Interviewer: What chemical problem does this site pose for a binder?

Designer: The target, a YlxR domain-containing protein from unclassified Candidatus Peregrinibacteria, presents hydrophobic side chains interspersed with charges of both signs. Our nanobody has to cover the greasy parts without leaving polar groups stranded. All structures and binding outcomes here are computed predictions, not measurements.

Interviewer: Here are the sequences, numbered sequentially along each chain rather than by an antibody scheme.

Target: MVSLRTCIGCRQKFPQLELLKITRLKNQTIKIIFPLVKEMGESGRSVYLCPKTGCFDKCFKRKGKDGVEYGLKVKVDDKTRNSILEKIDKTEN

Starting nanobody: QVQLVESGGGLVQVGGSLRLSCVVSGSFSRYGIIGWYRQAPGKRREMVADIFLYGRTDYAGSVKGRFTISRDNAKKTSYLQMNNVKPEDTGVYYCRLFSLGSYWGQGTQVTVSS

Predicted complex (target, then binder):
Amino acid sequence: MVSLRTCIGCRQKFPQLELLKITRLKNQTIKIIFPLVKEMGESGRSVYLCPKTGCFDKCFKRKGKDGVEYGLKVKVDDKTRNSILEKIDKTEN
Amino acid sequence: QVQLVESGGGLVQVGGSLRLSCVVSGSFSRYGIIGWYRQAPGKRREMVADIFLYGRTDYAGSVKGRFTISRDNAKKTSYLQMNNVKPEDTGVYYCRLFSLGSYWGQGTQVTVSS
Repeated sequence: MVSLRTCIGCRQKFPQLELLKITRLKNQTIKIIFPLVKEMGESGRSVYLCPKTGCFDKCFKRKGKDGVEYGLKVKVDDKTRNSILEKIDKTEN
Repeated sequence: QVQLVESGGGLVQVGGSLRLSCVVSGSFSRYGIIGWYRQAPGKRREMVADIFLYGRTDYAGSVKGRFTISRDNAKKTSYLQMNNVKPEDTGVYYCRLFSLGSYWGQGTQVTVSS
């Protein structure tokens, strides 16, 4: 059985293991979990994102209830945004 | 650790076909997204195709309809079938595993002769 989650960028459903998981931890820090990584024990509010620049762009342009900051209930600074982009940018050499 | 090895590169005539392979080796129990990238002389490395664990694929517009990416999870191998190749397909082709981070192979040269 494959667990589906909604990508906050394109709003389509995909297997959870194909998506980045972006989690706000209890100490307000943001953790980014790669697809197919066995991460256990970390709890907090999460959003899921296709590891694609198109979905990255869409999710950070959204405002209000559909946005990443609302979903995580925390402000996402430029350093964190860049960290997410670096993980999905497929033009890096 | 994780090692990716590309093979199958070489010379191919315009309009011809070539199949690249990428074998993932090492102590790794899970696969992320396998991608193929290419770098032509004087250009940046660009995405060609991605394939996800459950078969979802994405293609660059310049190769859509001509190239097909596939994977065999049992063999830990990805294939890039290149059909109807064009001169602009010339370059070094790299396999990428996106999992705990990005892991890259050393590349295989594809040269399209006119």

How do they meet?

Designer: The binder's CDR2 lies against target F14, P15, E18 and K52. In CDR3, F98 rests among target L20, F34, P35 and P51, while I33 of CDR1 also touches P51. Each variant is compared with the parent sequence, meaning the best design so far.

Interviewer: What happens with D50T and F52H, both in CDR2?

Designer: The variant ranks lower and is discarded. Binder D50 has no steady contact in the parent, whereas F52 lies against target E18 and P51. A more polar ring may suit that spot poorly, but the variant has no reliable binding pose, and the two mutations can't be separated.

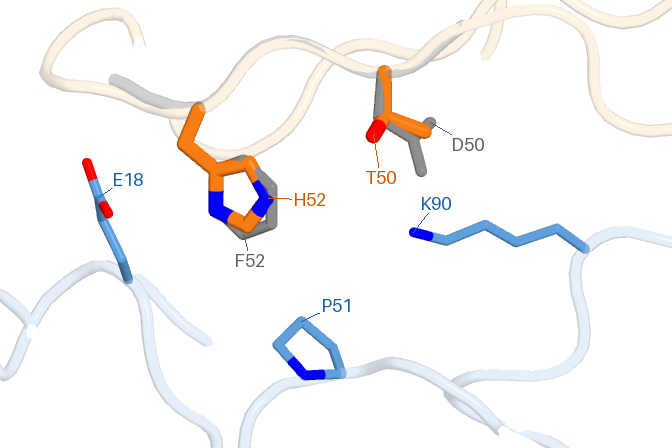
F52H and D50T laid onto the parent's pose near target E18, P51 and K90, with old side chains gray, new ones orange and target residues blue. Dashes in these pictures mark polar contacts in a single prediction; the text follows the consensus of the predictions, so the two can differ.

Interviewer: And Y31F in CDR1 with S99G in CDR3?

Designer: Predicted affinity is about the same, so the parent stays. Binder Y31 only grazes target L36, and F31 finds no steady partner. Position 99 skims the same target loop as either serine or glycine. Neighboring contacts shift, but neither lost hydroxyl appears to be doing much.

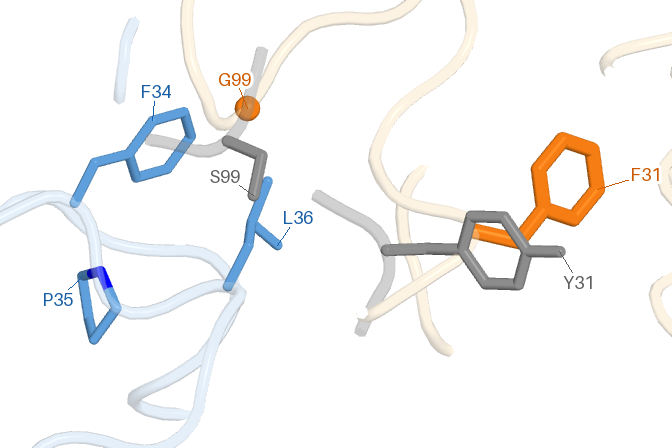
S99G and Y31F with target F34, P35 and L36.

Interviewer: How about I33R in CDR1 with L53F in CDR2?

Designer: That pair is expected to reduce affinity, and it is dropped. Binder I33 and L53 make hydrophobic contacts with target P51 and L36 respectively, and the variant can't be placed with confidence. Arginine might be repelled by nearby target K52, or phenylalanine might be too bulky.

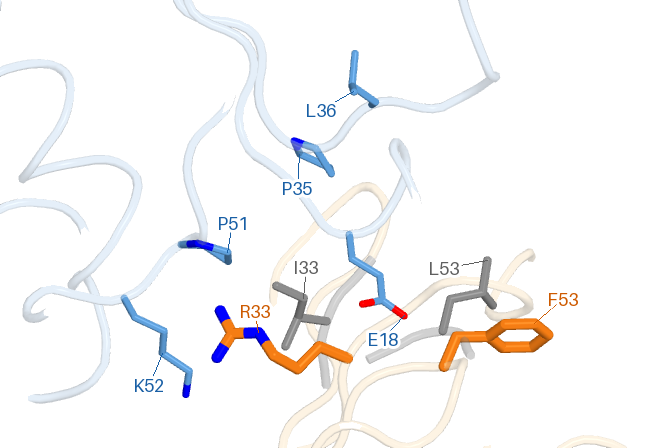
I33R and L53F with target E18, P35, L36, P51 and K52.

Interviewer: What about I33L together with R56H in CDR2?

Designer: Predicted affinity rises sharply, and this becomes the parent sequence. Binder R56 sits close to target K52, positive against positive. H56 keeps the contact with target F14 and adds a hydrogen bond to Q12, while L33 touches both P51 and K52. The pose shifts: binder D50 forms a salt bridge with K52, and F52 trades P51 for F14 and C50. Relieving the repulsion plausibly helps, though neither mutation is tested alone.

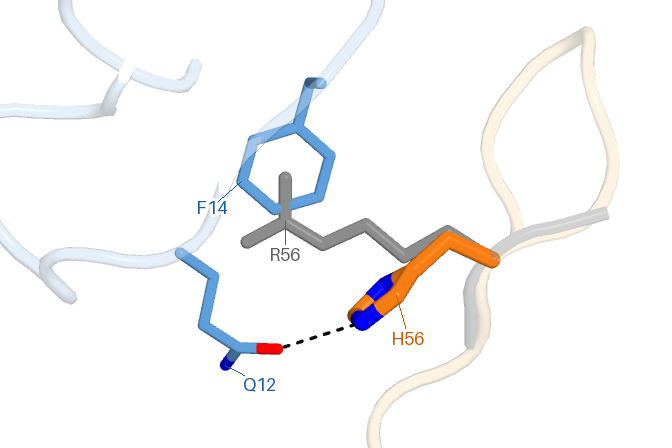
R56H beside target Q12 and F14, with the old binder laid onto the new pose.

Interviewer: What does S102A do in CDR3?

Designer: It scores above the parent and is kept. Serine hydrogen-bonds to the backbone of target I88, and its main chain pairs with K90 and E92. Alanine retains the E92 pairing, while binder Y103 gains contact with N93, and framework W104 meets T91 and bonds to N93 through the backbone. Losing the hydroxyl may let this stretch settle along the target's C-terminal tail.

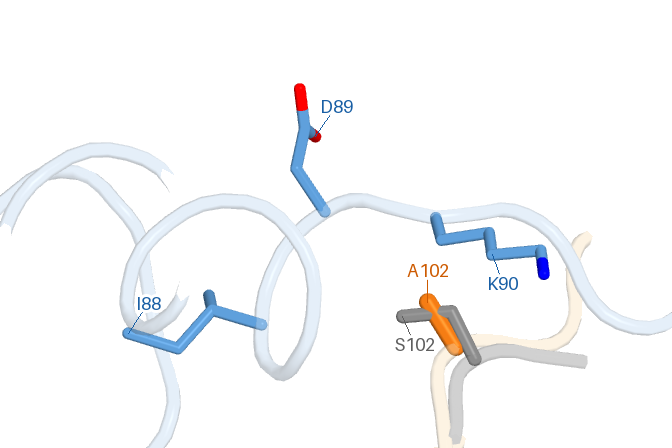
S102A with target I88, D89 and K90.

Interviewer: And A102L at the same position?

Designer: Predicted affinity falls, so alanine stays. Leucine touches target I88, D89 and K90, but the backbone bond to E92 disappears, as does binder Y103's contact with E92. The larger side chain probably pries the two main chains apart.

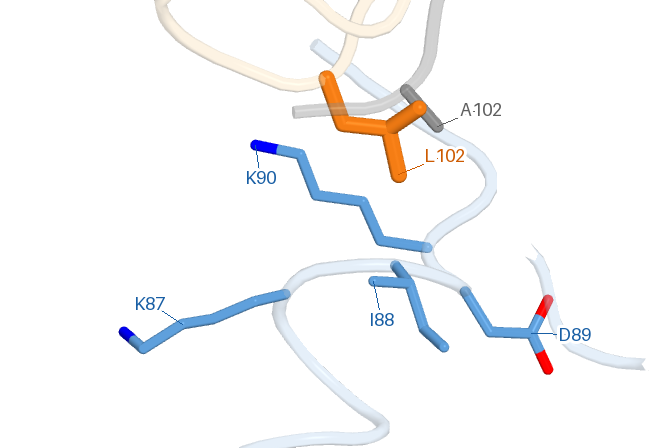
A102L with target K87, I88, D89 and K90.

Interviewer: How does Y31Q with F52I fare?

Designer: It ranks far lower and is set aside, with no dependable pose. Binder Y31 merely brushes target L36, whereas F52 lies against F14, E18 and C50. I suspect the loss of that broad ring, which a branched isoleucine can't mimic, but the pairing leaves this unproven.

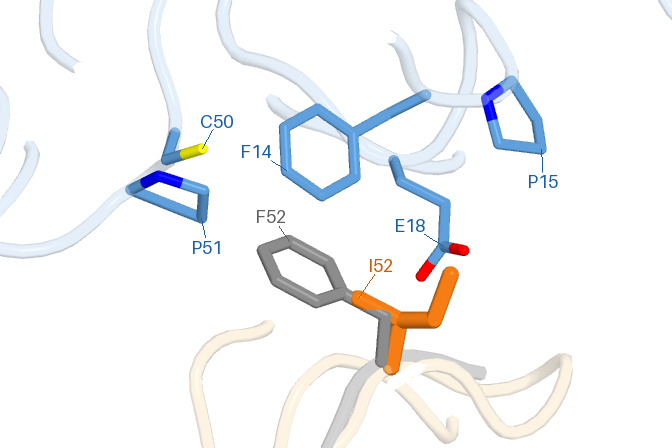
F52I laid onto the parent's pose near target F14, P15, E18, C50 and P51.

Interviewer: What about S29F and R30G in CDR1?

Designer: Together they are expected to enhance affinity, and both carry forward. Binder S29 has no steady partner, but F29 reaches target L36 and V37. R30 only skims those residues, and G30 still grazes L36. Covering that hydrophobic loop with an aromatic ring is a likely benefit, although removing the arginine may also count.

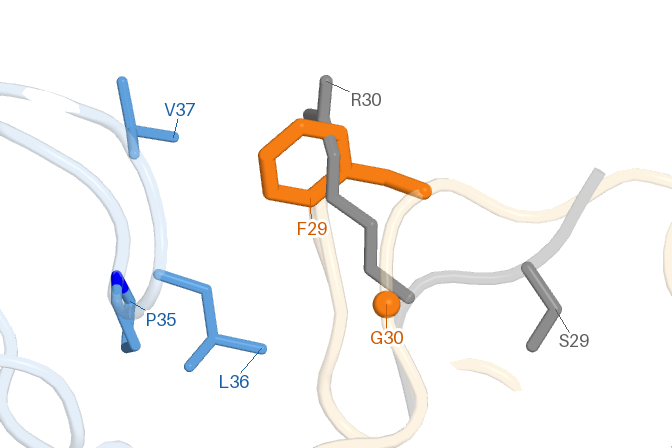
S29F and R30G near target P35, L36 and V37, with the old binder laid onto the new pose.

Interviewer: And L33N alone?

Designer: The variant scores below the parent, which keeps its leucine. Binder L33 lies against target P51 and K52, while asparagine hardly reaches P51. Binder F52 and D50 pick up contacts with those residues, apparently without making up the difference. A small polar amide seems a poor cover for a proline ring and a lysine's hydrocarbon stem.

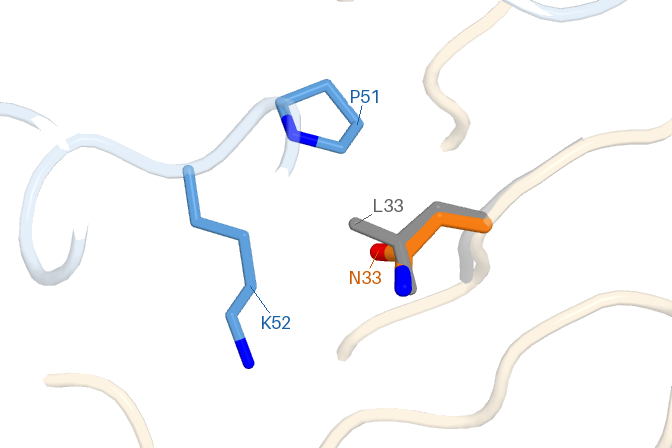
L33N with target P51 and K52.

Interviewer: What happens with G32L and L33Y, both in CDR1?

Designer: Predicted affinity holds roughly level, and the parent is retained. Binder G32 just grazes target L36, whereas L32 contacts E18, P35 and L36. Y33 keeps K52 but gives up P51, which binder F52 now touches. Gains and losses may cancel, so a broader interface need not rank higher.

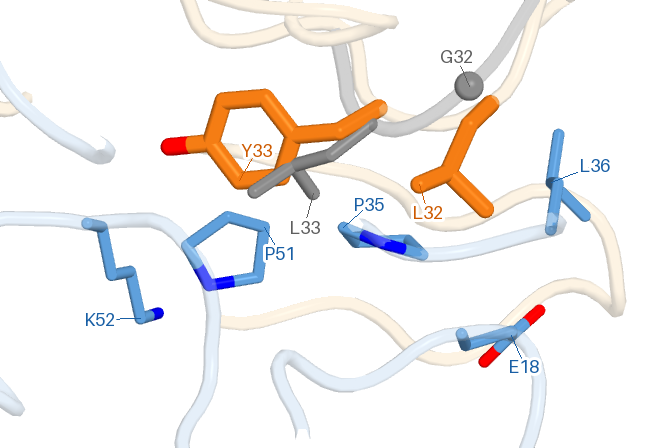
G32L and L33Y with target E18, P35, L36, P51 and K52.

Interviewer: And G32K with Y103F in CDR3?

Designer: Predicted affinity falls steeply, so neither is kept. Binder K32 hydrogen-bonds to the backbone of target L17 and lies against F34 and L36, while F103 preserves tyrosine's contacts with E92 and N93. Elsewhere, binder H56 loses its bond to Q12, and F98 loses P35. A charge pressed against hydrophobic residues could be costly, though Y103F can't be cleared.

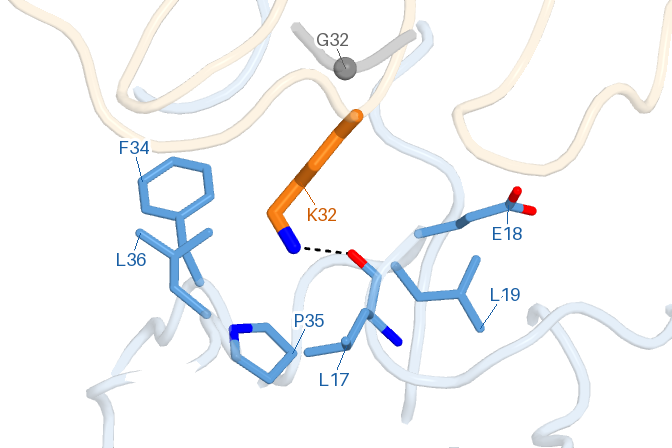
G32K with target L17, E18, L19, F34, P35 and L36.

Interviewer: What does D50N do?

Designer: It ranks far below the parent, and aspartate stays. Binder D50 forms a salt bridge with target K52, and with asparagine no convincing pose emerges. The two side chains have nearly the same shape, so the negative charge is very likely what matters.

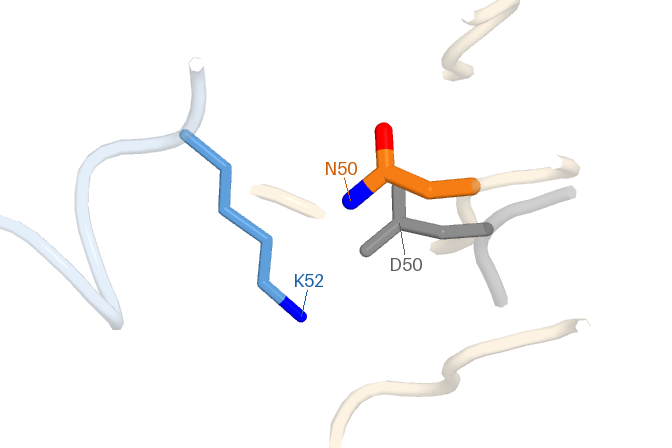
D50N with target K52.

Interviewer: How about F98W and G101L in CDR3?

Designer: They are expected to reduce affinity greatly and are discarded. W98 keeps most of phenylalanine's contacts and hydrogen-bonds to the backbone of target K87 and I88. L101 presses against K90, T91 and E92, where glycine makes only glancing contact. However, binder A102 loses its backbone bond to E92, Y103 loses N93, and W104 no longer rests on T91. Extra bulk at either position may dislodge the tail.

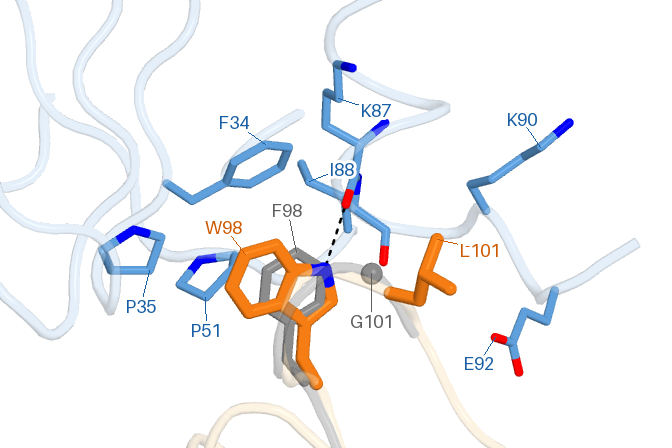
F98W and G101L with target F34, P35, P51, K87, I88, K90 and E92.

Interviewer: And Y103K?

Designer: This variant ranks lower, so tyrosine remains. The binder's ring lies against target E92 and N93. Lysine might seem a natural partner for glutamate, yet it scarcely meets E92, and binder W104 loses its backbone bond to N93. A flat ring appears to support the tail better than a flexible charged chain.

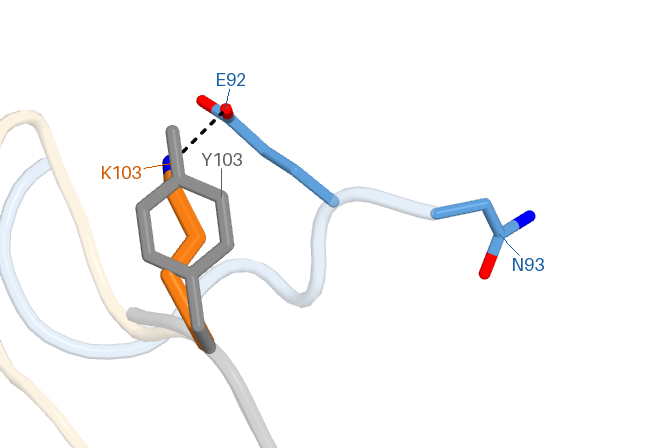
Y103K with target E92 and N93.

Interviewer: What about F52M with D58H in CDR2?

Designer: It scores far below the parent and is dropped, its placement on the target uncertain. The binder gives up both the F52 ring, which meets target F14, E18 and C50, and the D58 carboxylate, which hydrogen-bonds to Q12 and forms a salt bridge with K52. Either loss could be responsible.

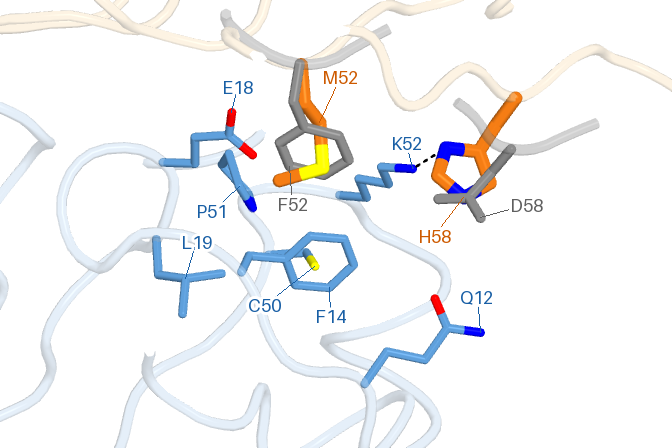
F52M and D58H with target Q12, F14, E18, L19, C50, P51 and K52.

Interviewer: And D50G?

Designer: Predicted affinity falls a long way, and the parent stands. Glycine removes the side chain that pairs with target K52, and no trustworthy pose remains. As with asparagine, the missing charge is the simplest explanation.

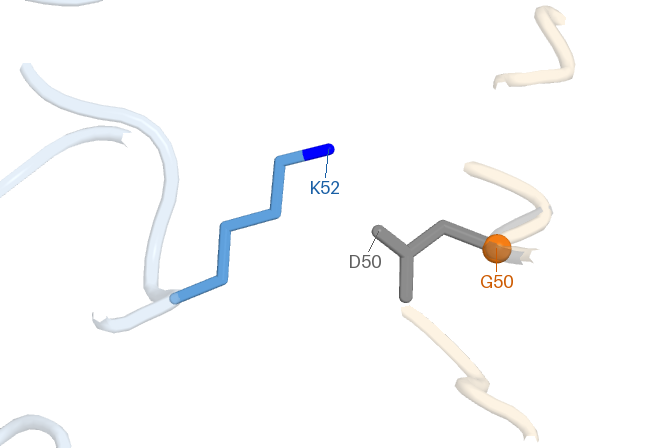
D50G laid onto the parent's pose beside target K52.

Interviewer: How does F98L fare?

Designer: It ranks much lower and isn't adopted. Binder F98 nestles among target L20, F34, P35, P51, K87 and I88, and the leucine variant has no well-defined pose. Leucine is also hydrophobic, so the ring's size and shape probably matter here.

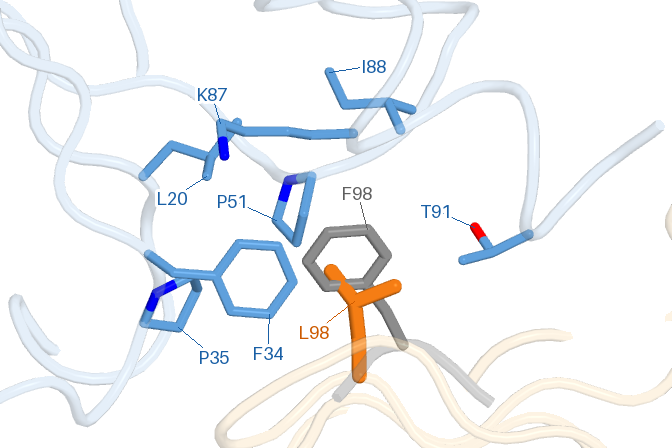
F98L with target L20, F34, P35, P51, K87, I88 and T91.

Interviewer: And Y54K in CDR2?

Designer: It is expected to reduce affinity severely, so tyrosine stays. Binder Y54 lies against target P15 and E18 and makes a backbone hydrogen bond with E18. Lysine could in principle pair with that glutamate, but the modelled complex becomes unreliable. The ring's contact with proline may be worth more than an opposite charge.

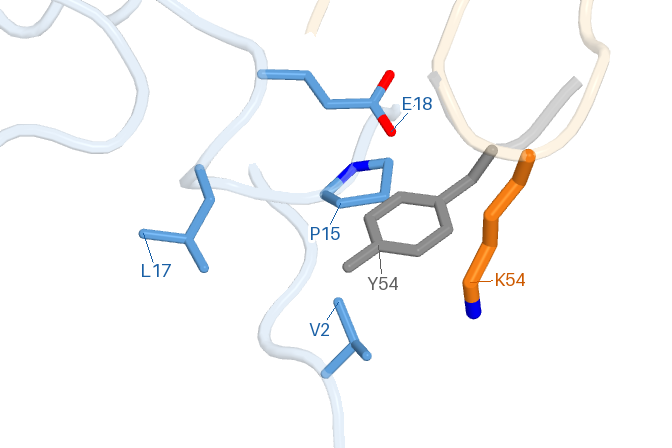
Y54K with target V2, P15, L17 and E18.

Interviewer: Which design comes out best overall?

Designer: The one carrying S29F, R30G, I33L, R56H and S102A. It ranks far higher than the starting nanobody, and its interface is predicted with confidence.

Final nanobody: QVQLVESGGGLVQVGGSLRLSCVVSGSFFGYGLIGWYRQAPGKRREMVADIFLYGHTDYAGSVKGRFTISRDNAKKTSYLQMNNVKPEDTGVYYCRLFSLGAYWGQGTQVTVSS

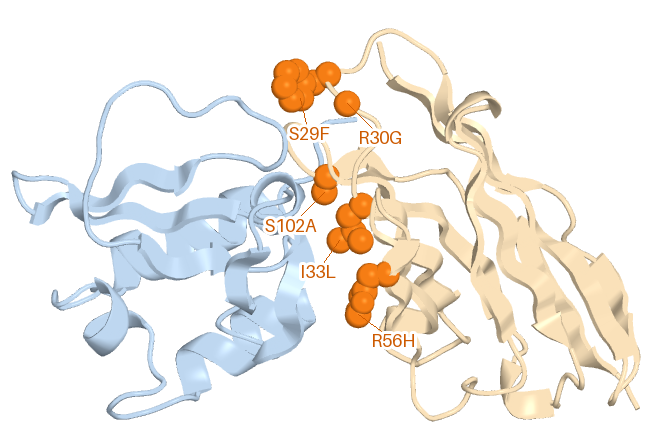
The whole final complex, with the target pale blue, the binder pale orange and side chains that differ from the start as orange spheres.

Interviewer: So what does this target want from a binder?

Designer: The predictions favor negative charge around target K52, supplied by binder D50 and D58, with the firmest evidence for D50. They favor aromatic rings at binder 98 in the hydrophobic hollow, at 54 over target P15, and at 103 along the tail. F52 against target F14 also looks valuable, though it only ever changes alongside another residue.

At the edges, they favor a sizeable hydrophobic residue at binder 33 and, as parts of paired mutations, phenylalanine at 29 against target L36 and V37 and histidine at 56 by Q12. Alanine suits 102, apparently letting the backbones pair. They disfavor neutralizing D50, shrinking F98, swapping rings for lysine to chase a glutamate, and adding bulk where CDR3 runs along the target's tail.